Q: The target is a YCII-related domain-containing protein from Actinomycetota.

Its sequence is: MAKYVLLYQGGSVPQTPEEGKKVTDAWMAWFGAAGDAILDPGNAFGAESAEGADIPPSRVNGYTIVKADSSDQVEGLLKGHPHLSAGGRIEIHETVDM

The starting minibinder is: HEETSEEKFKRNEKRFKKKKAGFEKRVKKKIENIGSDDEEKLRKAAEKFMKIADSIFQFILPQMPDILDGDEFDEIIDEILESLEESLDRYLE

Co-folded model of the target and the binder:
């Protein structure tokens, strides 16, 4: 079982109260279905800054941390994820134990 | 004078923070009113719900268009908060 960091990129925003409710309900449903796999529901990121080499900004909007036995299992968890439905992208990063 | 994207974001952020504070106050009051033999279990569940709700707010807020006027923004946030509060009520039943 490993920790996977999900990094959110892009996506769209609700333009009406009805869309706001729909998006909220979809996120609540996803967190519920993921259940105990959620180690940290995550947060959105604020302004991005960097130190060091001049490389392109990551443009990551937020993160969630989950546990899973494999990256394939993580991909299964992400089916129907509200961020993907919003046209966004999710990067899956496996962390390693020391 | 045209409002910049940064000024629109700060205005909407301020409006959101006010609404979120009211929501948090109502949730805390609902939790305090829970009578249960499993008070610790309900408290932990409520903490998990609030962490998830906070995450949903933060995932949605940064993606909100900076071109929304205050009334449109308020309506969307109010509906999101109403949806979360309905979910909490079902969870606490």
């Amino acid at each position: 079982m490993a920790k996977y960091v999900l990094l959110y990129q892009g996506g769209s925003v609700p333009q009406t109260p009805e869309e706001g409710k729909k998006v909220t309900d979809a996120w609540m449903a996803w967190f519920g279905a993921a259940g105990d796999a959620i180690l940290d529901p995550g947060n959105a990121f604020g302004a991005e800054s960097a130190e060091g080499a001049d490389i392109p900004p990551s443009r990551v909007n937020g993160y969630t941390i989950v546990k899973a036995d494999s990256s394939d299992q993580v991909e299964g968890l992400l089916k129907g994820h509200p961020h993907l439905s919003a046209g966004g992208r999710i990067e899956i990063h496996e962390t390693v134990d020391m | 004078h045209e409002e910049t994207s940064e000024e629109k974001f700060k205005r909407n952020e301020k409006r959101f923070k006010k609404k979120k504070a009211g929501f948090e106050k109502r949730v805390k009051k609902k939790i305090e009113n829970i009578g249960s033999d499993d008070e610790e279990k309900l408290r932990k569940a409520a903490e998990k719900f609030m962490k998830i709700a906070d995450s949903i707010f933060q995932f949605i807020l940064p993606q909100m268009p900076d071109i929304l006027d205050g009334d449109e923004f308020d309506e969307i946030i109010d509906e999101i908060l109403e949806s979360l509060e309905e979910s909490l009520d079902r969870y606490l039943e």

A: All structures and binding effects here come from computation rather than measurement.

Q: Binder I76, in helix 3, rests against the target's P14, Q15, T16 and P17. Is I76Y expected to enhance or reduce affinity?

A: It is expected to reduce it, so the starting design remains the incumbent. The variant has no reliable pose; perhaps tyrosine is too bulky here.

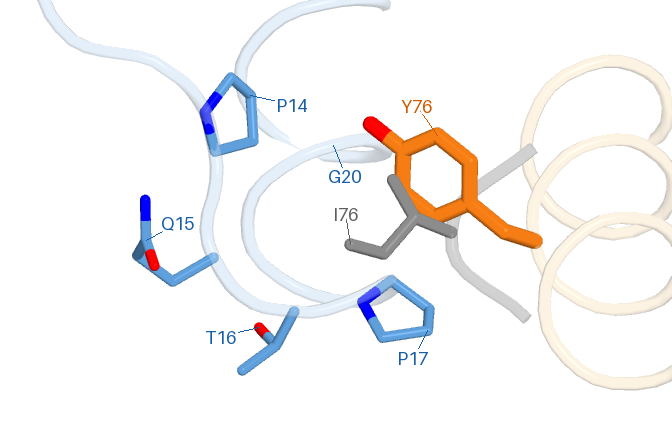
I76Y, with the old side chain gray, the new one orange, and target P14 to P17 and G20 blue. These views use one predicted model apiece and draw its polar contacts as dashes; the text goes by what most predictions agree on, which may be fewer bonds.

Q: Binder S55, in helix 2, touches target P41 and hydrogen-bonds to G42's backbone, while E86 in helix 3 grazes target K21. How would S55T with E86D change the interaction?

A: It would greatly strengthen predicted binding, and both changes carry forward in the new incumbent. T55 keeps serine's interactions and adds packing against target F31 and G42, while D86 has no lasting contact. Threonine's extra methyl plausibly fills a gap, though neither change is tested alone.

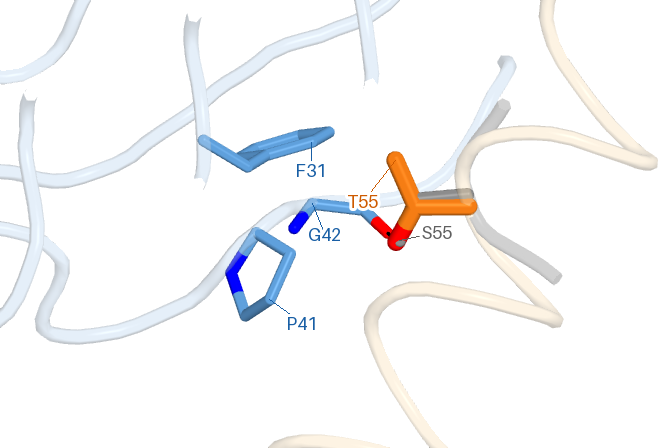
S55T beside target F31, P41 and G42.

Q: In this incumbent, loop residue I67 meets target P14, Q15 and T16, and I76 now meets target K21 and T24. Would I67Y with I76Q be a gain or a loss?

A: A large predicted loss. Y67 keeps only target Q15, and Q76 just brushes target P17, G20 and K21. Both sites may prefer compact hydrophobic side chains, but their effects cannot be separated.

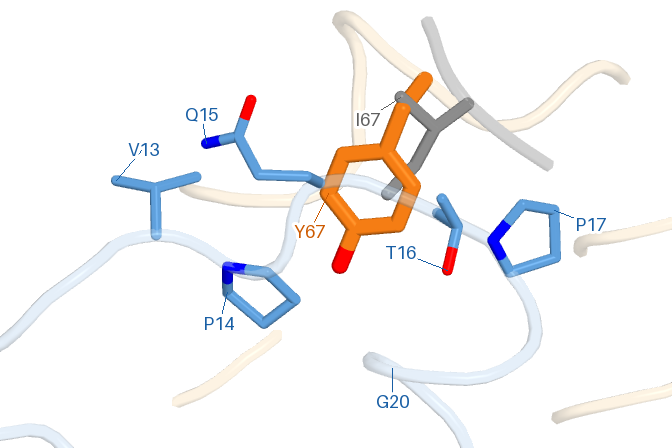
I67Y beside target V13 to P17 and G20.

Q: Binder I56, in helix 2, lies against target W27, M28 and F31. Is the I56M variant an upgrade or a downgrade?

A: Neither; a sideways move in the predictions, and it is not kept. Methionine holds those contacts and reaches target T24, suggesting that this hydrophobic patch accepts a longer chain without rewarding it.

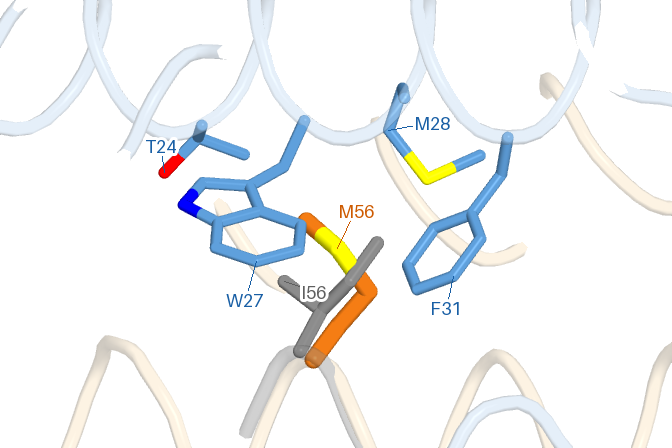
I56M with target T24, W27, M28 and F31.

Q: Binder E72, in helix 3, leans on target P17. Suppose E72Q is introduced. What happens to binding?

A: It is predicted to weaken. Q72 only skims target Q15, and the binder shifts, gaining contacts with target M28 and P14 but losing others, including its K48 hydrogen bond to the target's I38 backbone. Why removing the charge does this is unclear.

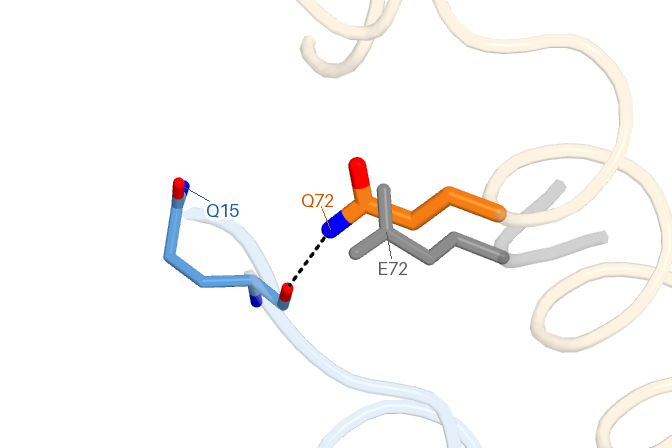
E72Q near target Q15, with the old binder laid onto the new pose.

Q: Binder I60, in helix 2, touches target V23, T24 and W27. Is I60V expected to enhance or reduce affinity?

A: It is expected to do neither, so I60 stays. The shorter valine reaches only target V23, which suggests that the other contacts add little.

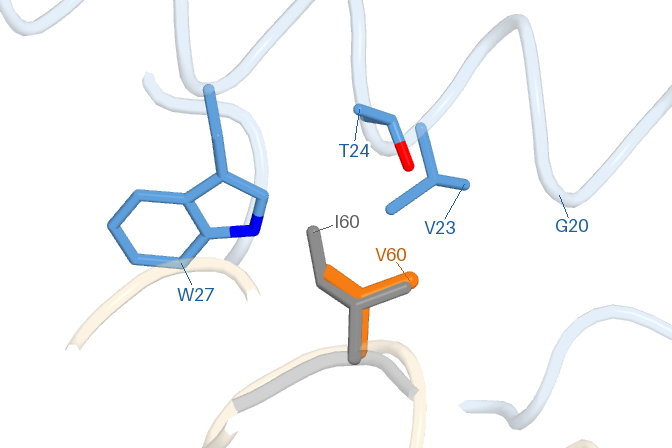
I60V facing target G20, V23, T24 and W27.

Q: Binder F59, in helix 2, nestles among target Y8, W27, N43 and A44. How would F59R change the interaction?

A: It would weaken it, as modelled. Arginine still touches target Y8 and W27 and hydrogen-bonds to target N61, but leaves N43 and A44. The new bonds apparently cannot replace a nonpolar ring among aromatic neighbours.

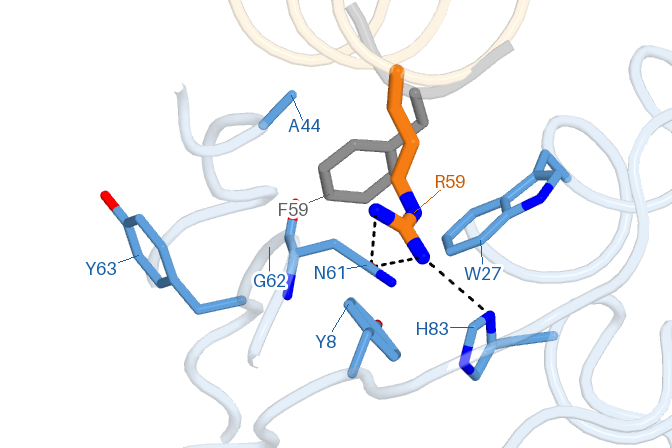
F59R among target residues including Y8, W27, A44 and N61.

Q: Binder T55 fits against target F31, P41 and G42. Would T55R be a gain or a loss?

A: A large computed loss, with no dependable pose. A long, charged side chain probably cannot fit where a small hydroxyl reaches the target's backbone.

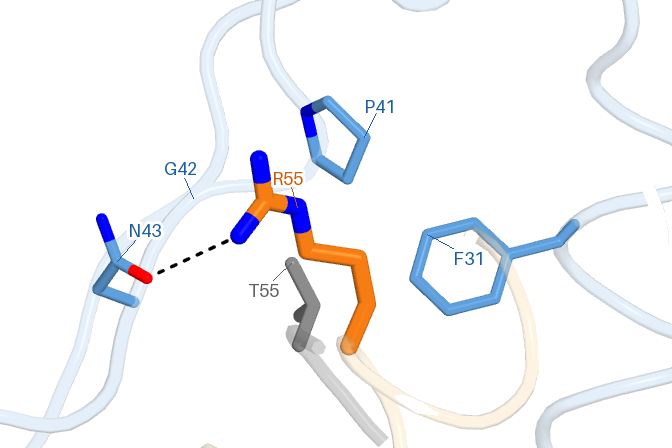
T55R beside target F31, P41, G42 and N43.

Q: Binder loop residue L68 touches target P17. Is L68M an upgrade or a downgrade?

A: Neither is predicted, and leucine stays. Methionine meets the same proline, so either hydrophobic chain seems adequate.

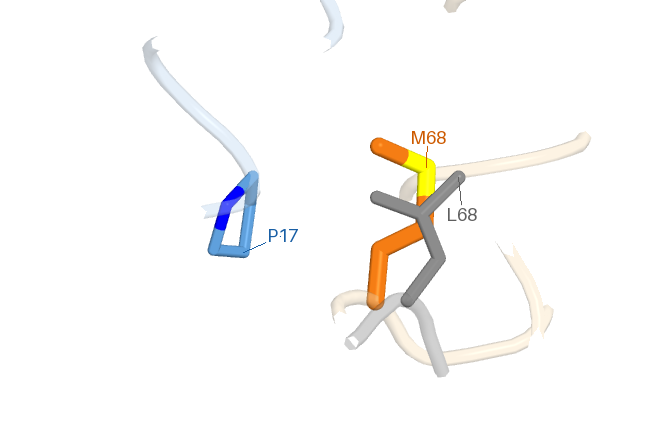
L68M next to target P17.

Q: Binder K51, in helix 2, forms a salt bridge with target D40, lies along its P41 and hydrogen-bonds to its N43. Suppose K51E is introduced. What happens?

A: Predicted binding weakens sharply, and no trustworthy pose emerges. Reversing the charge likely turns attraction to target D40 into repulsion.

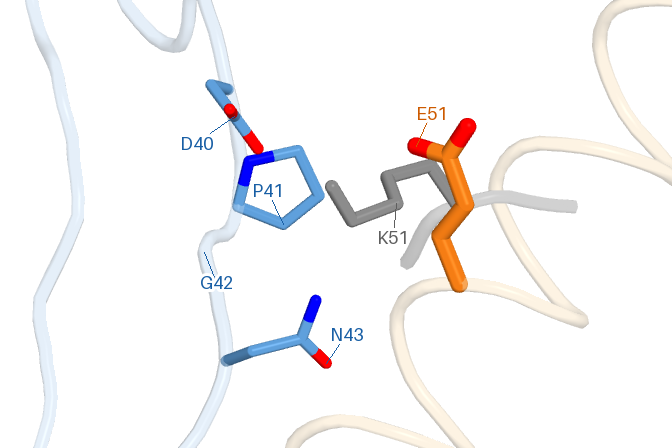
K51E facing target D40, P41, G42 and N43.

Q: Back at binder I56, against target W27, M28 and F31, is I56L expected to enhance or reduce affinity?

A: Neither is expected, so the incumbent stands. Leucine meets the same residues. As with methionine, hydrophobic character seems to matter more than exact shape.

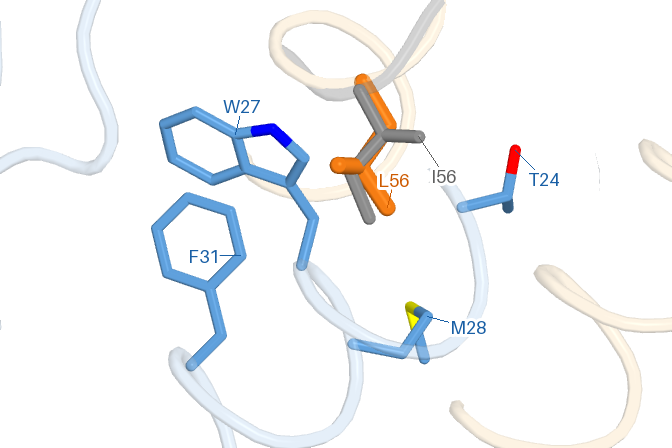
I56L with target T24, W27, M28 and F31.

Q: Binder T55 contacts target F31, P41 and G42, and binder I67 contacts target P14 to T16. How would T55S with I67E change the interaction?

A: It would greatly weaken the modelled interaction, leaving the pose uncertain. Serine gives up a methyl, and glutamate puts a charge in place of a hydrophobic contact. The starting design has a defined pose with serine, which casts suspicion on I67E, but both may contribute.

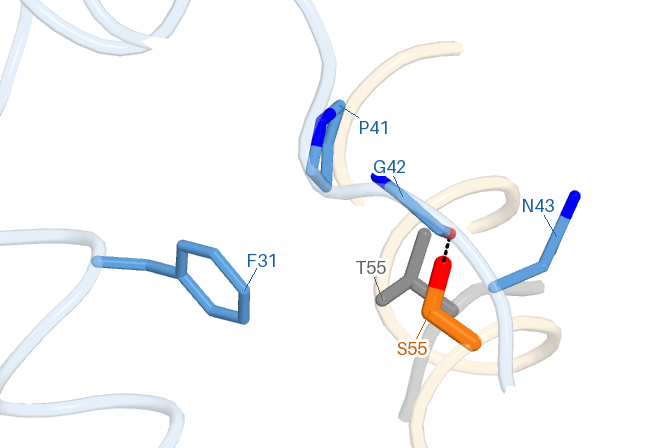
T55S beside target F31, P41, G42 and N43.

Q: Binder E75, in helix 3, forms a salt bridge with target K21. Would E75V be a gain or a loss?

A: A predicted loss. Valine makes no steady contact, and the bridge from binder K51 to target D40 also disappears. The E75 charge pair may help keep the binder seated.

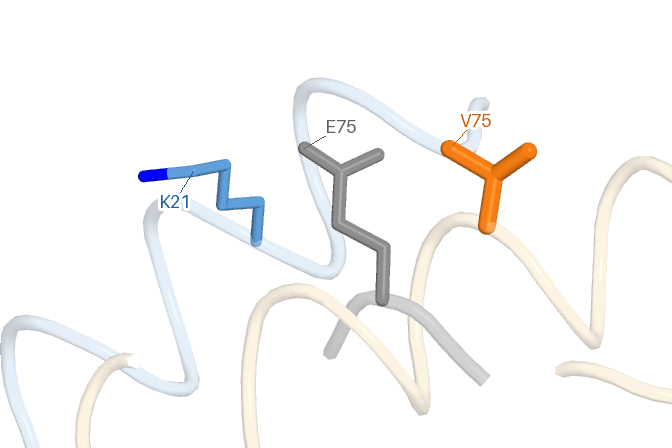
E75V near target K21.

Q: In helix 2, binder I60 meets target V23, T24 and W27, and Q63 meets target V13. Is I60L with Q63V an upgrade or a downgrade?

A: A computed downgrade. L60 trades target W27 for P14, and V63 loses touch with the target. Since I60V also gives up W27 at little cost, Q63V or leucine's different shape may be responsible.

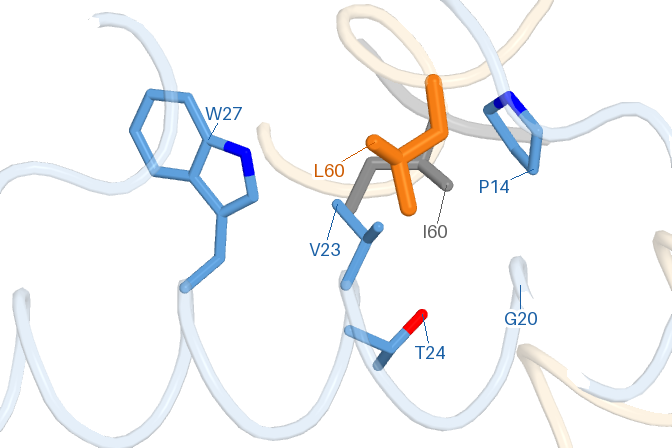
I60L facing target P14, G20, V23, T24 and W27.

Q: In helix 3, binder E72 touches target P17, and L84 touches target M28. Suppose E72H and L84K are introduced together. What happens?

A: Binding is predicted to fall steeply. H72 still meets target P17, while K84 hardly reaches target M28. A charge at the hydrophobic patch is a plausible cause, but replacing E72 with glutamine also hurts, so both changes may matter.

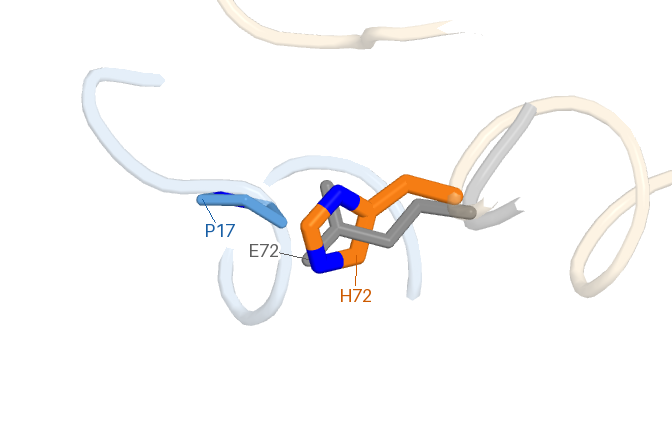
E72H next to target P17.

Q: Binder I56 covers target W27, M28 and F31. Q58, in the same helix, rests on target N43 and hydrogen-bonds to it and to the target's A44 backbone. Is I56M with Q58S expected to enhance or reduce affinity?

A: It is expected to do neither, and the pair is not kept. M56 again adds target T24, and S58 preserves the hydrogen bonds without the packing. Position 58 seems to need little bulk.

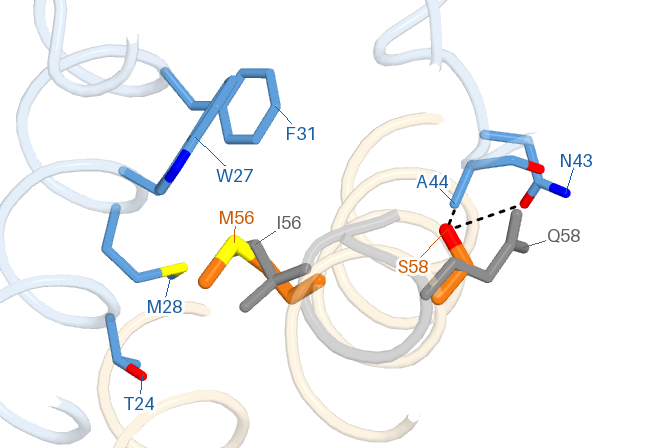
I56M and Q58S with target T24, W27, M28, F31, N43 and A44.

Q: In the binder's loop, M64 touches target G20, and I67 touches target P14 to T16. How would M64A with I67M change the interaction?

A: It would weaken it, by prediction. A64 has no stable contact, and M67 moves to target V13. The pose shifts, breaking the bonds to target I38 and D40, so this loop may help position the whole binder.

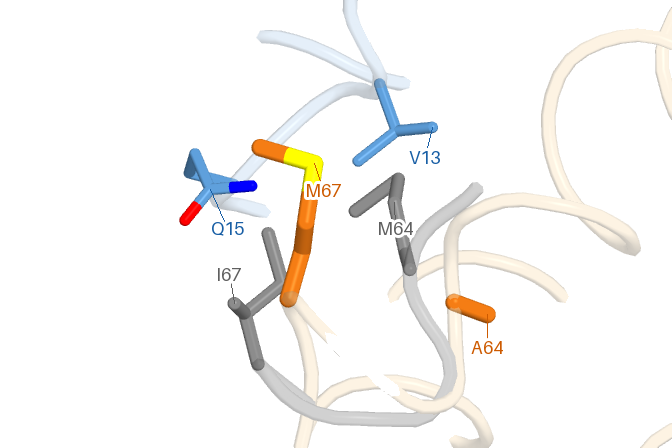
M64A and I67M near target V13 and Q15, with the old binder laid onto the new pose.

Q: Binder P62, in helix 2, has no consistent contact with the target. Would P62V be a gain or a loss?

A: A predicted gain, making this variant the incumbent. V62 has no steady contact either, so contacts do not explain it. Proline lacks the backbone NH that helices use for hydrogen bonding, and replacing it may steady the segment carrying binder F59, I60 and Q63.

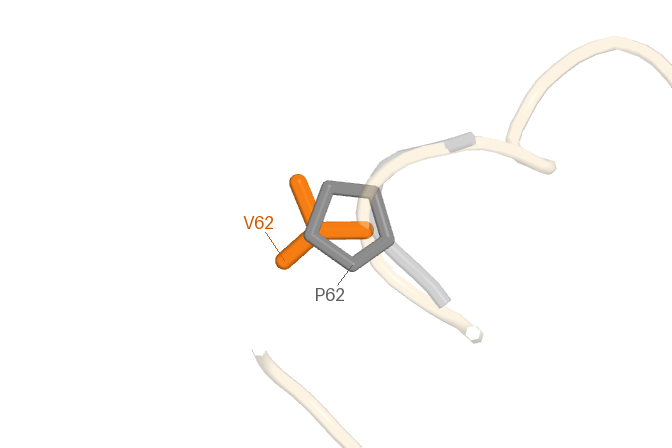
P62V, with no target residue close enough to be drawn.

Q: Which design is best overall?

A: The one carrying S55T, P62V and E86D. It is predicted to bind far better than the start, with a confidently modelled interface.

Its sequence is: HEETSEEKFKRNEKRFKKKKAGFEKRVKKKIENIGSDDEEKLRKAAEKFMKIADTIFQFILVQMPDILDGDEFDEIIDEILESLEDSLDRYLE

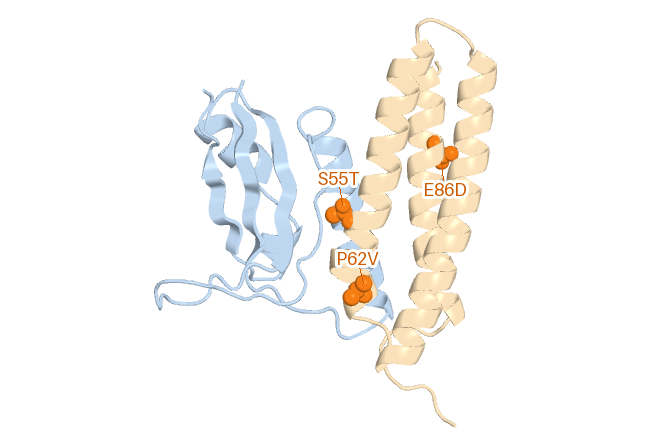
The final complex, with the target pale blue, the binder pale orange, and the side chains changed by S55T, P62V and E86D as orange spheres.

Q: What does this target want from a binder?

A: The predictions favor a hydrophobic face on helix 2. Binder I52, an aliphatic residue or methionine at 56, aromatic F59, and isoleucine or valine at 60 together cover target Y8, V23, W27, M28 and F31. Along the target's D40 to A44 loop, they favor a positive charge at binder position 51, a small hydroxyl-bearing residue at 55, probably best as threonine, and a hydrogen-bonding side chain at 58.

Around that core, the best design keeps Q63 and hydrophobic residues at 64, 67 and 68 against the target's V13 to G20 stretch. Its helix 3 sets I76, I80 and L84 against the target helix bearing T24 and M28. Glutamate is favored at binder positions 72 and 75, and valine over proline at 62.

The predictions argue against arginine at 55 or 59, a negative charge at 51 and tyrosine at 76. Less certainly, because the changes come in pairs, they also discourage replacing I67, trimming M64 or putting a charge at 84.